Substitutions in a minibinder against a bacterial DinB superfamily protein

Target, a bacterial DinB superfamily protein: MLDLPPPTADTPTLDDLIEAIDRLDPGTVPAWGKLNAASMLEHCARFVDLYLGRLTVSRPVRIMARLLGPLFLKRVLAKSPTATPRNLRTLGEIQVSPSAAAAFEPAAERLRSGLFELKGLSGVCRHVLYGQVEAETLKALVRHHTAHHFHQFGLL

Starting minibinder: PLSEEERERRLKRRRKRLMVRVAAAVLAALRRRQRSSGGRTPEETRRIRRAIRAIRAFLAALLSSDDDDDAYYYFFYMIANLP

Folding the sequences together gives this model.
């Protein structure tokens, strides 16, 4: 079972993140990277869907995540989601995978709905990549990921 | 005896080598799937292509990075782009 430390104190709650969606404007420009507001929302929603078991990845990618995740997720949660490593900003420009088809309102609603559903989880859950995990661990990882991108867009 | 700084540096290099080997193996497996014929939908083909592009970029970042802590964050954020 994957056992991770709690997230940093400044990591927003799921409710904080749901509320923050309403402050995002479709024309908001990120502080770095090549995502636009709609593609950022779609990206975050896909991360939530992956953690809810609604999205699949190819087997080689799943194996990589299973092997690397336990080594590194503890270190991810130990740092603030708003701390922006210098290398990550540079890599974000290289790794932008814009969703040309992303529409702002459907993406916002998808993310809001996913975060709300995640909030309702309790007990031990099955993660497609990491096996059995506490619901609070799933929530912590999503909170960190979503907060990082919301910070990227000035929402935090 | 090695200093704490030198010991930590050796551990970082070992972790980086592991990450590179894992990423390279994943890339090889994805390329094998891409080359195999038959049975794949257009959606599956696009998914494999996107995964290959993402793993190649991740591997390039690992090989160009001097600080493997940043690579940990890159992996975490990249996984959401791989579906």
């Amino acid at each position: 079972m994957l056992d991770l430390p709690p997230p940093t104190a400044d990591t927003p709650t799921l409710d904080d993140l749901i509320e923050a969606i309403d402050r995002l404007d479709p024309g908001t420009v990120p502080a770095w990277g090549k995502l636009n507001a709609a593609s950022m929302l779609e990206h975050c929603a896909r991360f939530v869907d992956l953690y809810l078991g609604r999205l699949t990845v190819s087997r080689p990618v799943r194996i990589m995540a299973r092997l690397l995740g336990p080594l590194f997720l503890k270190r991810v949660l130990a740092k603030s989601p708003t701390a922006t490593p210098r290398n990550l900003r540079t890599l974000g420009e290289i790794q932008v995978s814009p969703s040309a088809a992303a529409a702002f309102e459907p993406a916002a609603e998808r993310l809001r709905s996913g975060l709300f559903e995640l909030k309702g989880l309790s007990g031990v859950c099955r993660h497609v990549l990491y096996g059995q995990v506490e619901a609070e661990t799933l929530k912590a990882l999503v909170r960190h990921h979503t907060a990082h991108h919301f910070h990227q867009f000035g929402l935090l | 005896p090695l200093s704490e700084e030198e010991r930590e540096r050796r551990l970082k290099r070992r972790r980086k080598r592991l990450m590179v080997r894992v990423a390279a193996a994943v890339l090889a497996a994805l390329r094998r799937r891409q080359r195999s014929s038959g049975g794949r939908t257009p959606e599956e083909t696009r998914r494999i292509r996107r995964a290959i592009r993402a793993i190649r970029a991740f591997l390039a970042a690992l090989l160009s990075s001097d600080d493997d802590d940043d690579a940990y964050y890159y992996f975490f954020y990249m996984i959401a782009n791989l579906p």

All structures and all effects on binding described here were computed, not measured.

1. Ala51Glu was made in helix 2 of the starting binder, the first reference, where the alanine only grazed target Val61. The variant was predicted to bind far more tightly and became the reference. Glu51 hydrogen-bonded to the backbone and side chain of target Ser58 and lay against Val61. Its length and carboxylate probably anchored a target loop that alanine could not engage.

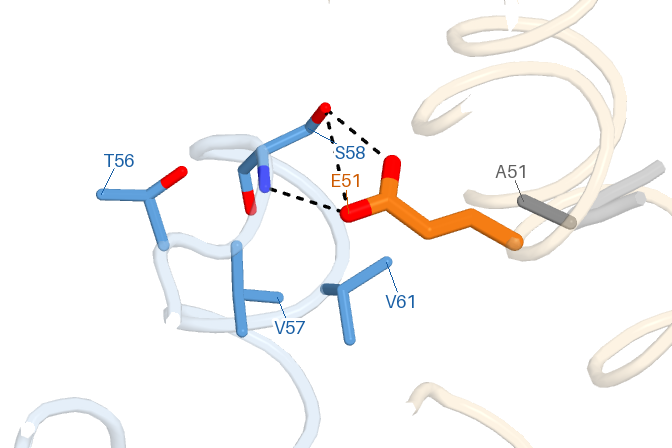
Ala51Glu near target Ser58 and Val61, with the old side chain gray, the new one orange and target residues blue. In every panel, a dashed line is a polar contact in that particular model; the description keeps to bonds found in a majority of the models.

2. Ser64Thr and Tyr77Asn were combined. Ser64 had no stable contact, while Tyr77 in helix 3 touched target Leu88, His145 and His148. Grafting both onto the reference improved its predicted grip, and they were kept. Thr64 remained unengaged; Asn77 left the histidines, retained target Leu88 and hydrogen-bonded to the Arg89 backbone. That bond was a plausible cause, though neither substitution was tested alone.

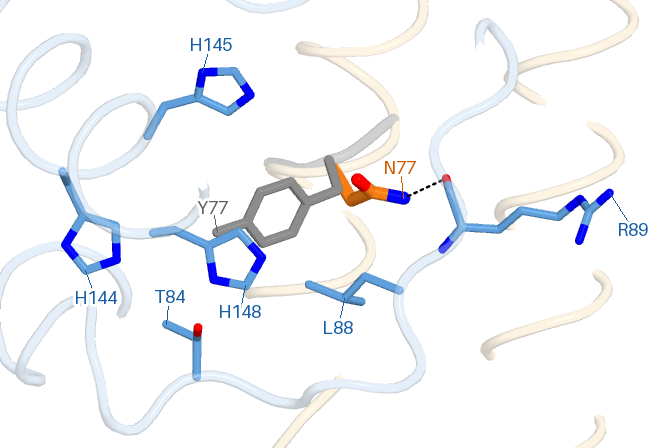
Tyr77Asn with target Leu88, Arg89, His145 and His148.

3. Ile48Leu and Leu82Ile changed residues that respectively brushed target Ser58 and rested on Val61. This binder was predicted to stick worse than the reference and was dropped. Leu48 stayed marginal, and Ile82 only skimmed target Val57 and Val61. Branching nearer the backbone may have cost position 82 its reach.

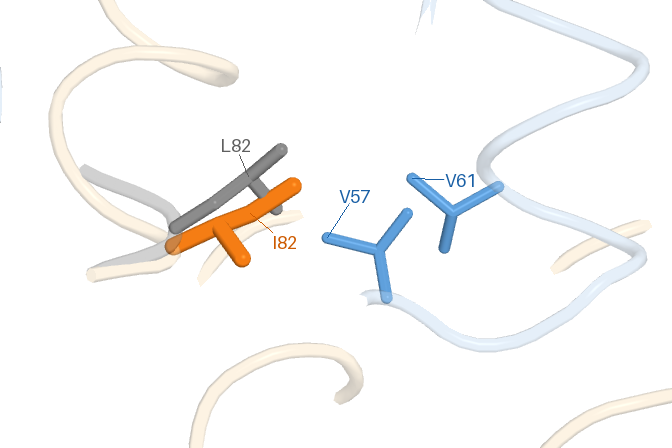
Leu82Ile with target Val57 and Val61.

4. Tyr74Leu replaced a helix 3 ring lying against target Leu88. Its computed effect on binding was unfavorable, so tyrosine stayed. Leu74 reached both target Leu88 and Leu91, but other binder residues lost contacts with target Leu68, Arg75 and Lys79. The ring may have helped seat the wider interface.

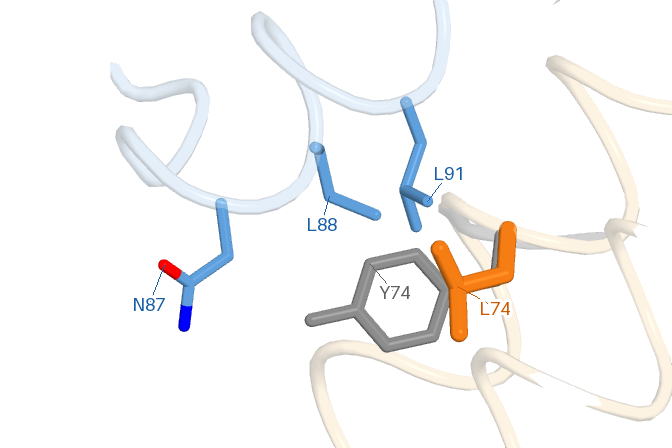
Tyr74Leu with target Asn87, Leu88 and Leu91.

5. Met19Ala, Met78Phe and Pro83Val came together. Met19 touched target Phe72, Met78 touched target Met64, and the terminal Pro83 met target Arg46, Leu50 and Leu55. The variant was predicted to outbind the reference and replaced it. Ala19 kept its partner, Phe78 added target Val61, and Val83 added target Phe47 and a hydrogen bond from its own backbone to Arg46. Fuller hydrophobic packing near the binder's C-terminus probably helped, but individual contributions were not separated.

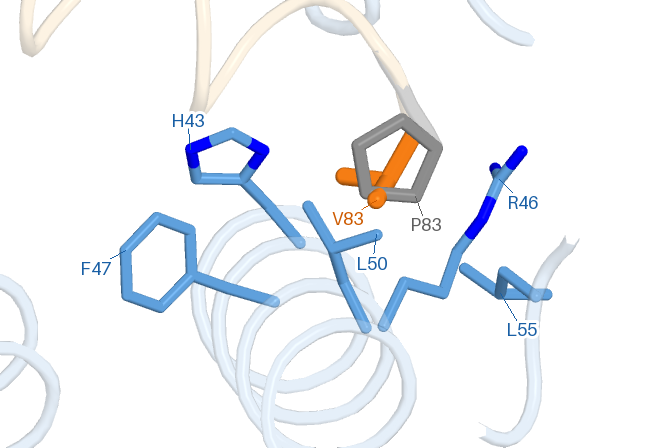
Pro83Val with target Arg46, Phe47, Leu50 and Leu55.

6. Arg15Phe altered a helix 1 residue resting on target Phe72. The modelled complex was about as tight as the reference, which was retained. Phe15 touched both target Phe72 and Arg75, suggesting that extra packing here was worth little.

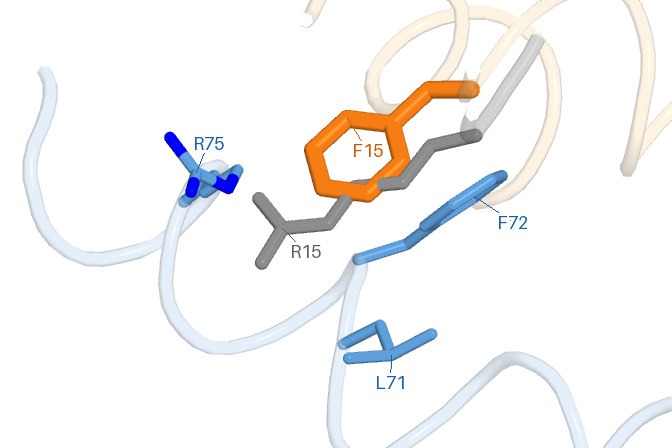
Arg15Phe with target Leu71, Phe72 and Arg75.

7. Arg15Leu, Phe75Trp and Ala80Leu were combined. Arg15 touched target Phe72, Ala80 touched target Phe47, and Phe75 nestled among target Met64, Ala65, Leu68, Gly69, Phe72 and Leu73. Adding them left the predicted grip essentially unchanged, and none was kept. Leu15 moved to target Leu71, and Trp75 held the same patch while hydrogen-bonding to target Tyr130. Leu80 added target Leu50 and Arg46, bonding to the latter through its own backbone. Losses elsewhere, including binder Phe76 against target Leu141, may have offset these gains.

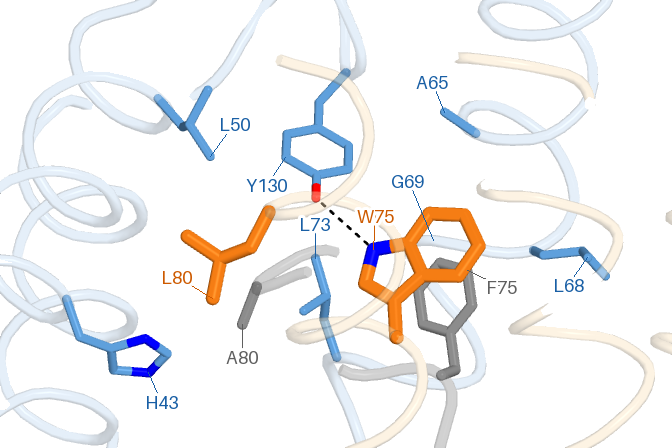
Phe75Trp and Ala80Leu with target Leu50, Leu68, Leu73 and Tyr130.

8. Asp69Gln removed a helix 3 charge that had no lasting target contact in the reference. This binder was expected to stick about equally well and was not adopted. Gln69 found no partner either, consistent with a position contributing little.

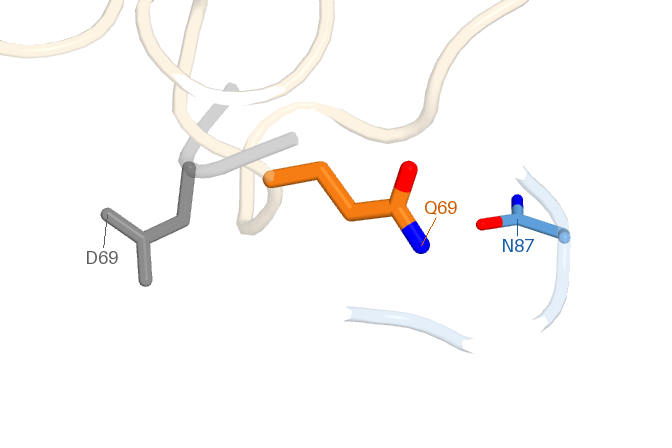
Asp69Gln near target Asn87, with the old binder laid onto the new pose.

9. Arg15Glu and Ile48Tyr replaced residues that respectively touched target Phe72 and grazed Ser58. The computed call was neutral, and the reference stood. Glu15 kept its contact and formed a salt bridge with target Arg75, while Tyr48 settled against target Ser58. The charge pair perhaps did little more than repay the cost of displacing water.

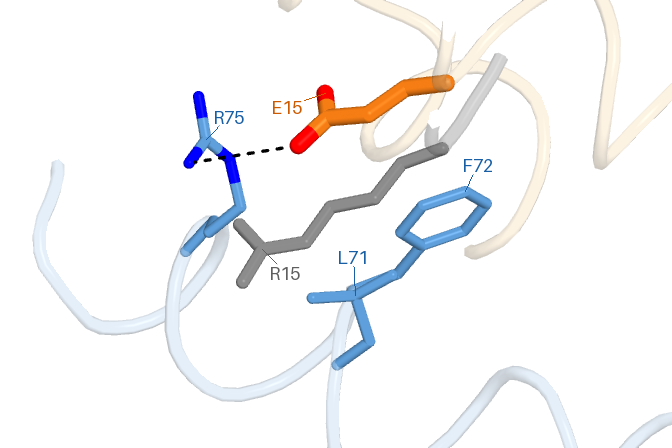
Arg15Glu with target Leu71, Phe72 and Arg75.

10. Phe76Trp enlarged a helix 3 ring surrounded by target Phe47, Leu73, Val76, Leu141 and His145. The variant roughly matched the reference in predicted binding and was set aside. Trp76 met the same residues, so this largely hydrophobic pocket apparently accepted a larger ring without rewarding it.

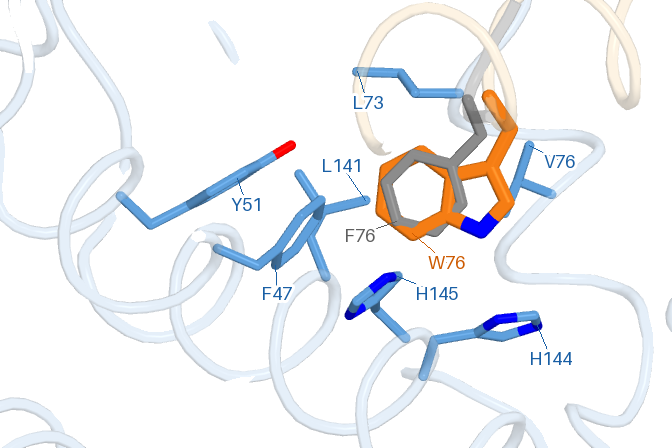
Phe76Trp with target Phe47, Leu73, Val76, Leu141 and His145.

11. Tyr72Pro and Tyr73Gly removed adjacent binder rings. The first lay on target Phe72, Arg75 and Val76, the second on target Lys79, Thr84, Pro85 and Leu88. The complex was predicted to be about as tight as the reference, which stayed. Pro72 retained target Phe72 and Arg75, whereas Gly73 made only glancing contact. A new hydrogen bond from binder Asp70 to target Asn87 may have helped compensate.

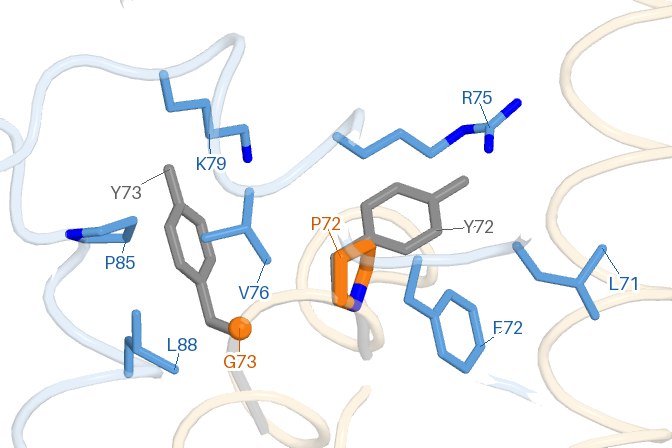
Tyr72Pro and Tyr73Gly with target Phe72, Arg75, Lys79 and Leu88.

12. Ala19Trp put a bulky ring where a methyl group touched target Phe72. Grafting it onto the reference left the modelled grip much the same, so alanine remained. Trp19 spread across target Leu68, Leu71 and Phe72, but binder Arg15 and Leu18 lost their contacts there. It probably just took over its neighbors' packing.

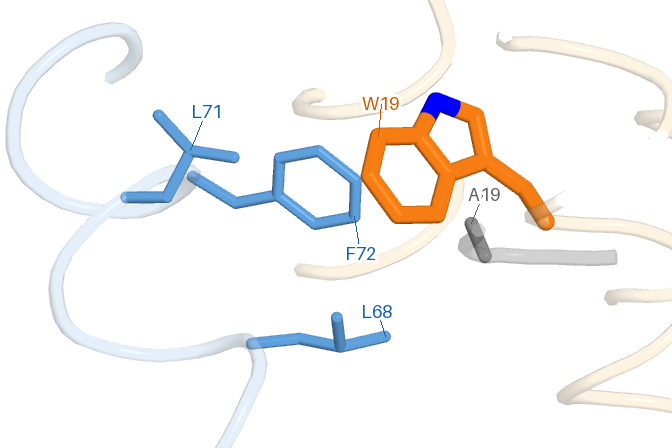
Ala19Trp with target Leu68, Leu71 and Phe72.

13. Tyr72Trp, Phe76Tyr and Asn81Val were made in helix 3. Tyr72 touched target Phe72, Arg75 and Val76, Phe76 filled its pocket, and Asn81 hydrogen-bonded to the backbone of target Arg89 and Leu91. This binder was predicted to stick far worse than the reference and was discarded. Trp72 added target Lys79, while Tyr76 lost packing against target Leu73 and Leu141 and bonded to the backbone of Leu141 and His145. Val81 touched only target Gln95, and binder Asn77 also lost its hydrogen bond. Losing the asparagine bonds or burying a hydroxyl could each have contributed.

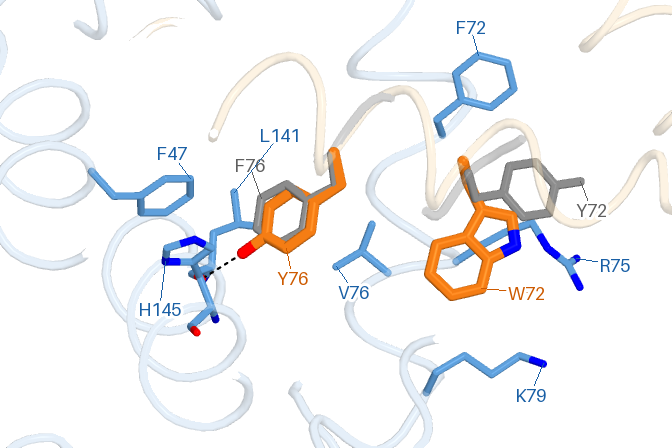
Phe76Tyr and Tyr72Trp with target Phe47, Phe72, Lys79, Leu141 and His145.

14. Ala23Glu and Phe75Leu changed an alanine grazing target Met64 and the ring covering the target patch from Met64 to Leu73. The computed effect was strongly unfavorable, and both were dropped. Glu23 pressed against target Met64, Leu75 retained only target Leu68, and binder Glu51 lost packing against target Ser58. Leucine likely underfilled the patch, although a charge beside methionine may also have hurt.

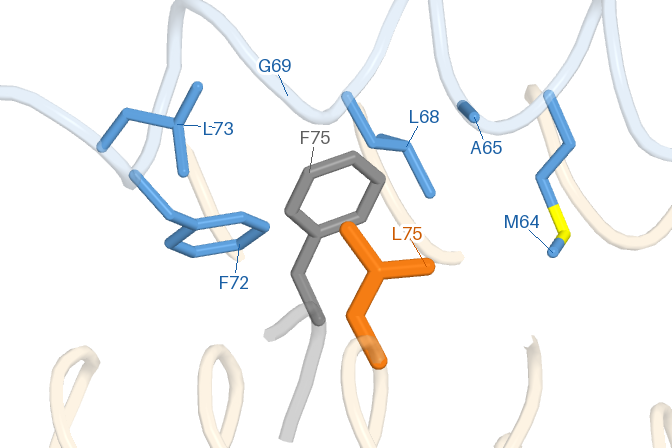
Phe75Leu with target Met64, Leu68, Phe72 and Leu73.

15. Tyr72Pro was paired with Asn77His. Tyr72 lay on target Phe72, Arg75 and Val76, while Asn77 touched target Leu88 and bonded to the Arg89 backbone. The variant about equalled the reference in predicted binding and was not carried forward. Pro72 again gave up target Val76, and His77 exchanged the hydrogen bond for contact with target His148. That contact, or a new bond from binder Tyr74 to target Asn87, possibly balanced the loss.

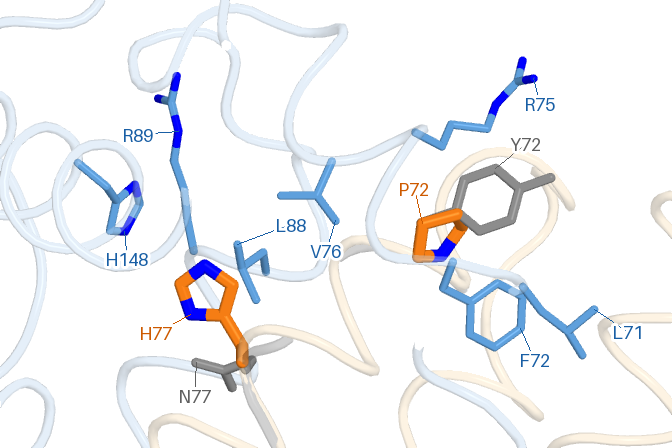
Tyr72Pro and Asn77His with target Phe72, Arg75, Leu88, Arg89 and His148.

16. Arg33Val and Tyr73Val shortened a helix 1 residue touching target Pro60 and the ring on target Lys79, Thr84, Pro85 and Leu88. The modelled complex held about as tightly as the reference, which was kept. Val33 had no persistent contact, and Val73 retained only target Leu88. Neither original side chain appeared essential.

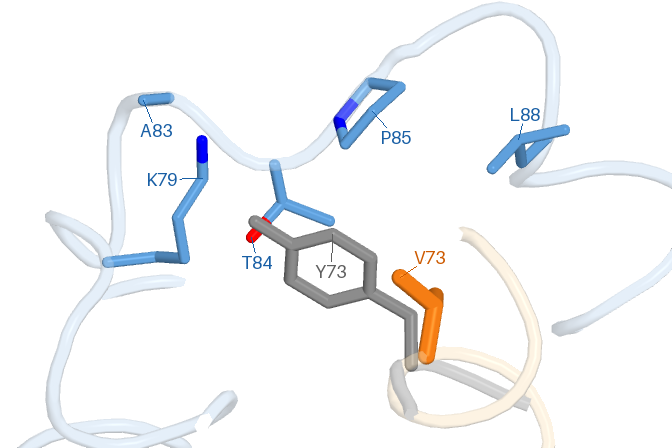
Tyr73Val with target Lys79, Thr84, Pro85 and Leu88.

17. Arg33Phe, Tyr73Phe and Ala80Leu changed residues facing target Pro60, the loop around Pro85, and Phe47, respectively. Together they greatly loosened the predicted grip and were rejected. Phe33 kept its partner, Phe73 added target Val76, and Leu80 added target His145, while binder Phe75 and Phe76 lost target Met64 and Leu141, respectively. Leu80 may have crowded helix 3, but it had been tolerated in variant 7, and the contacts did not explain so large a drop.

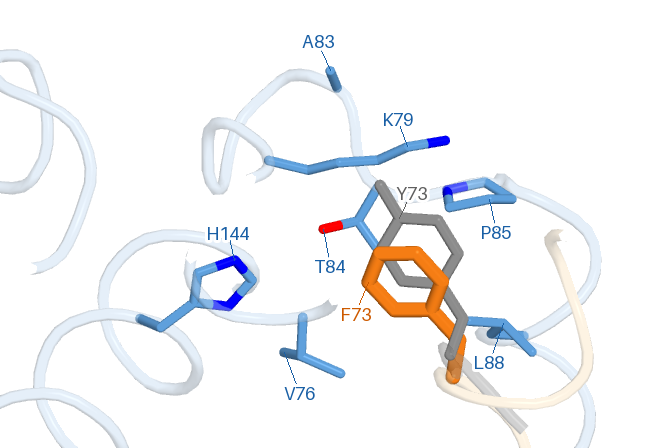
Tyr73Phe with target Val76, Lys79, Pro85 and Leu88.

18. Arg33Tyr alone replaced the arginine lying against target Pro60. This binder was predicted to stick about as well as the reference and was not kept. Tyr33 made no stable contact, again suggesting that this position mattered little.

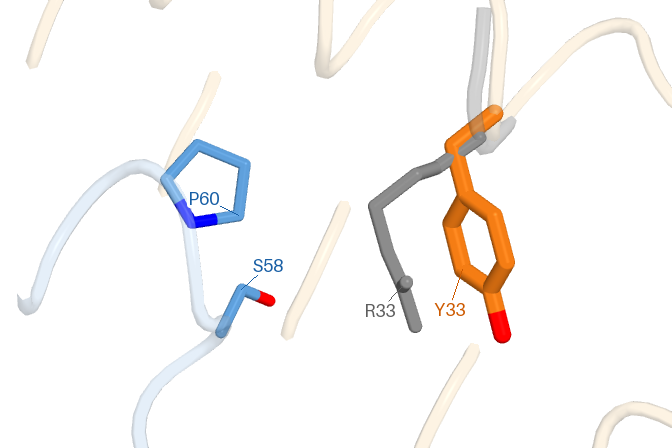
Arg33Tyr with target Ser58 and Pro60.

19. Glu51Gln and Ala71Arg changed the glutamate bonded to target Ser58 and an alanine brushing target Phe72. The predicted effect on binding was unfavorable, and the reference stood. Neither new residue engaged the target steadily, and binder Arg33 and Arg47 lost target Pro60 and Val57, respectively. The neutral amide probably could not replace the carboxylate as an anchor, though Arg71 may have shared responsibility.

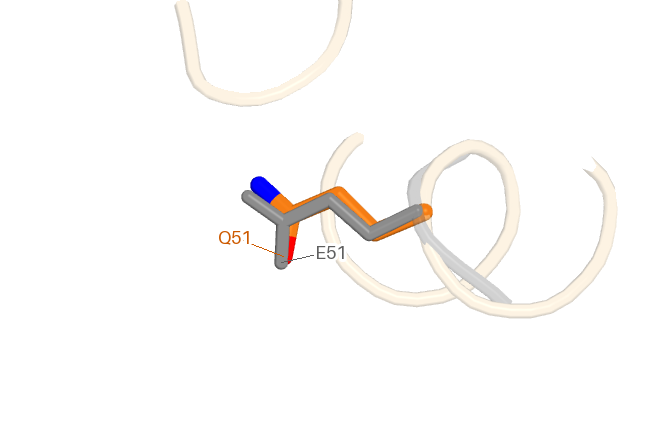
Glu51Gln, with the old binder laid onto the new pose.

Variant 5 was the best design overall, predicted to bind far better than the start. It carried Met19Ala, Ala51Glu, Ser64Thr, Tyr77Asn, Met78Phe and Pro83Val.

Final sequence: PLSEEERERRLKRRRKRLAVRVAAAVLAALRRRQRSSGGRTPEETRRIRREIRAIRAFLAALLTSDDDDDAYYYFFNFIANLV

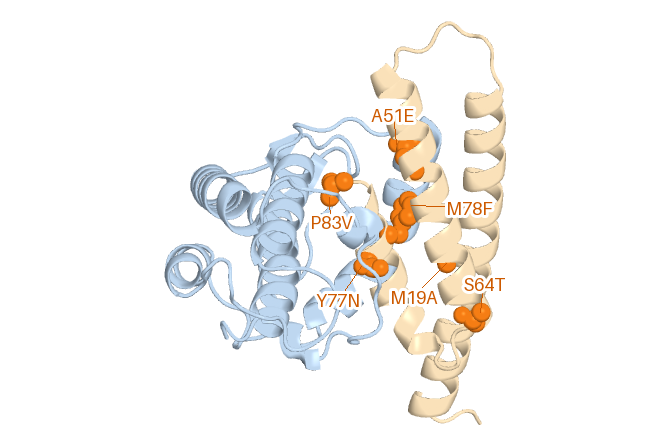
The final complex, with the target pale blue, the binder pale orange and side chains that differ from the start as orange spheres.

The predictions favored a hydrophobic helix 3 supported by polar anchors. Binder positions 75 and 76 suited phenylalanine or tryptophan, facing the target's Met64 to Leu73 patch and its Phe47 and Leu141 pocket, respectively. Binder Tyr74, Phe78, Leu82 and Val83 extended this packing. Binder Glu51, bonded to target Ser58, gave the clearest single gain, while binder Asn77 and Asn81 held the backbone around target Arg89, although histidine was tolerated at 77.

Extra bulk at binder positions 15, 19 and 33 brought no predicted benefit, and the rings at 72 and 73 appeared dispensable. The predictions argued against leucine at 74. Less certainly, because these came in combinations, they also disfavored leucine at 75, tyrosine at 76, valine at 81, isoleucine at 82, glutamate at 23, glutamine at 51, and leucine at 80 alongside phenylalanines at 33 and 73.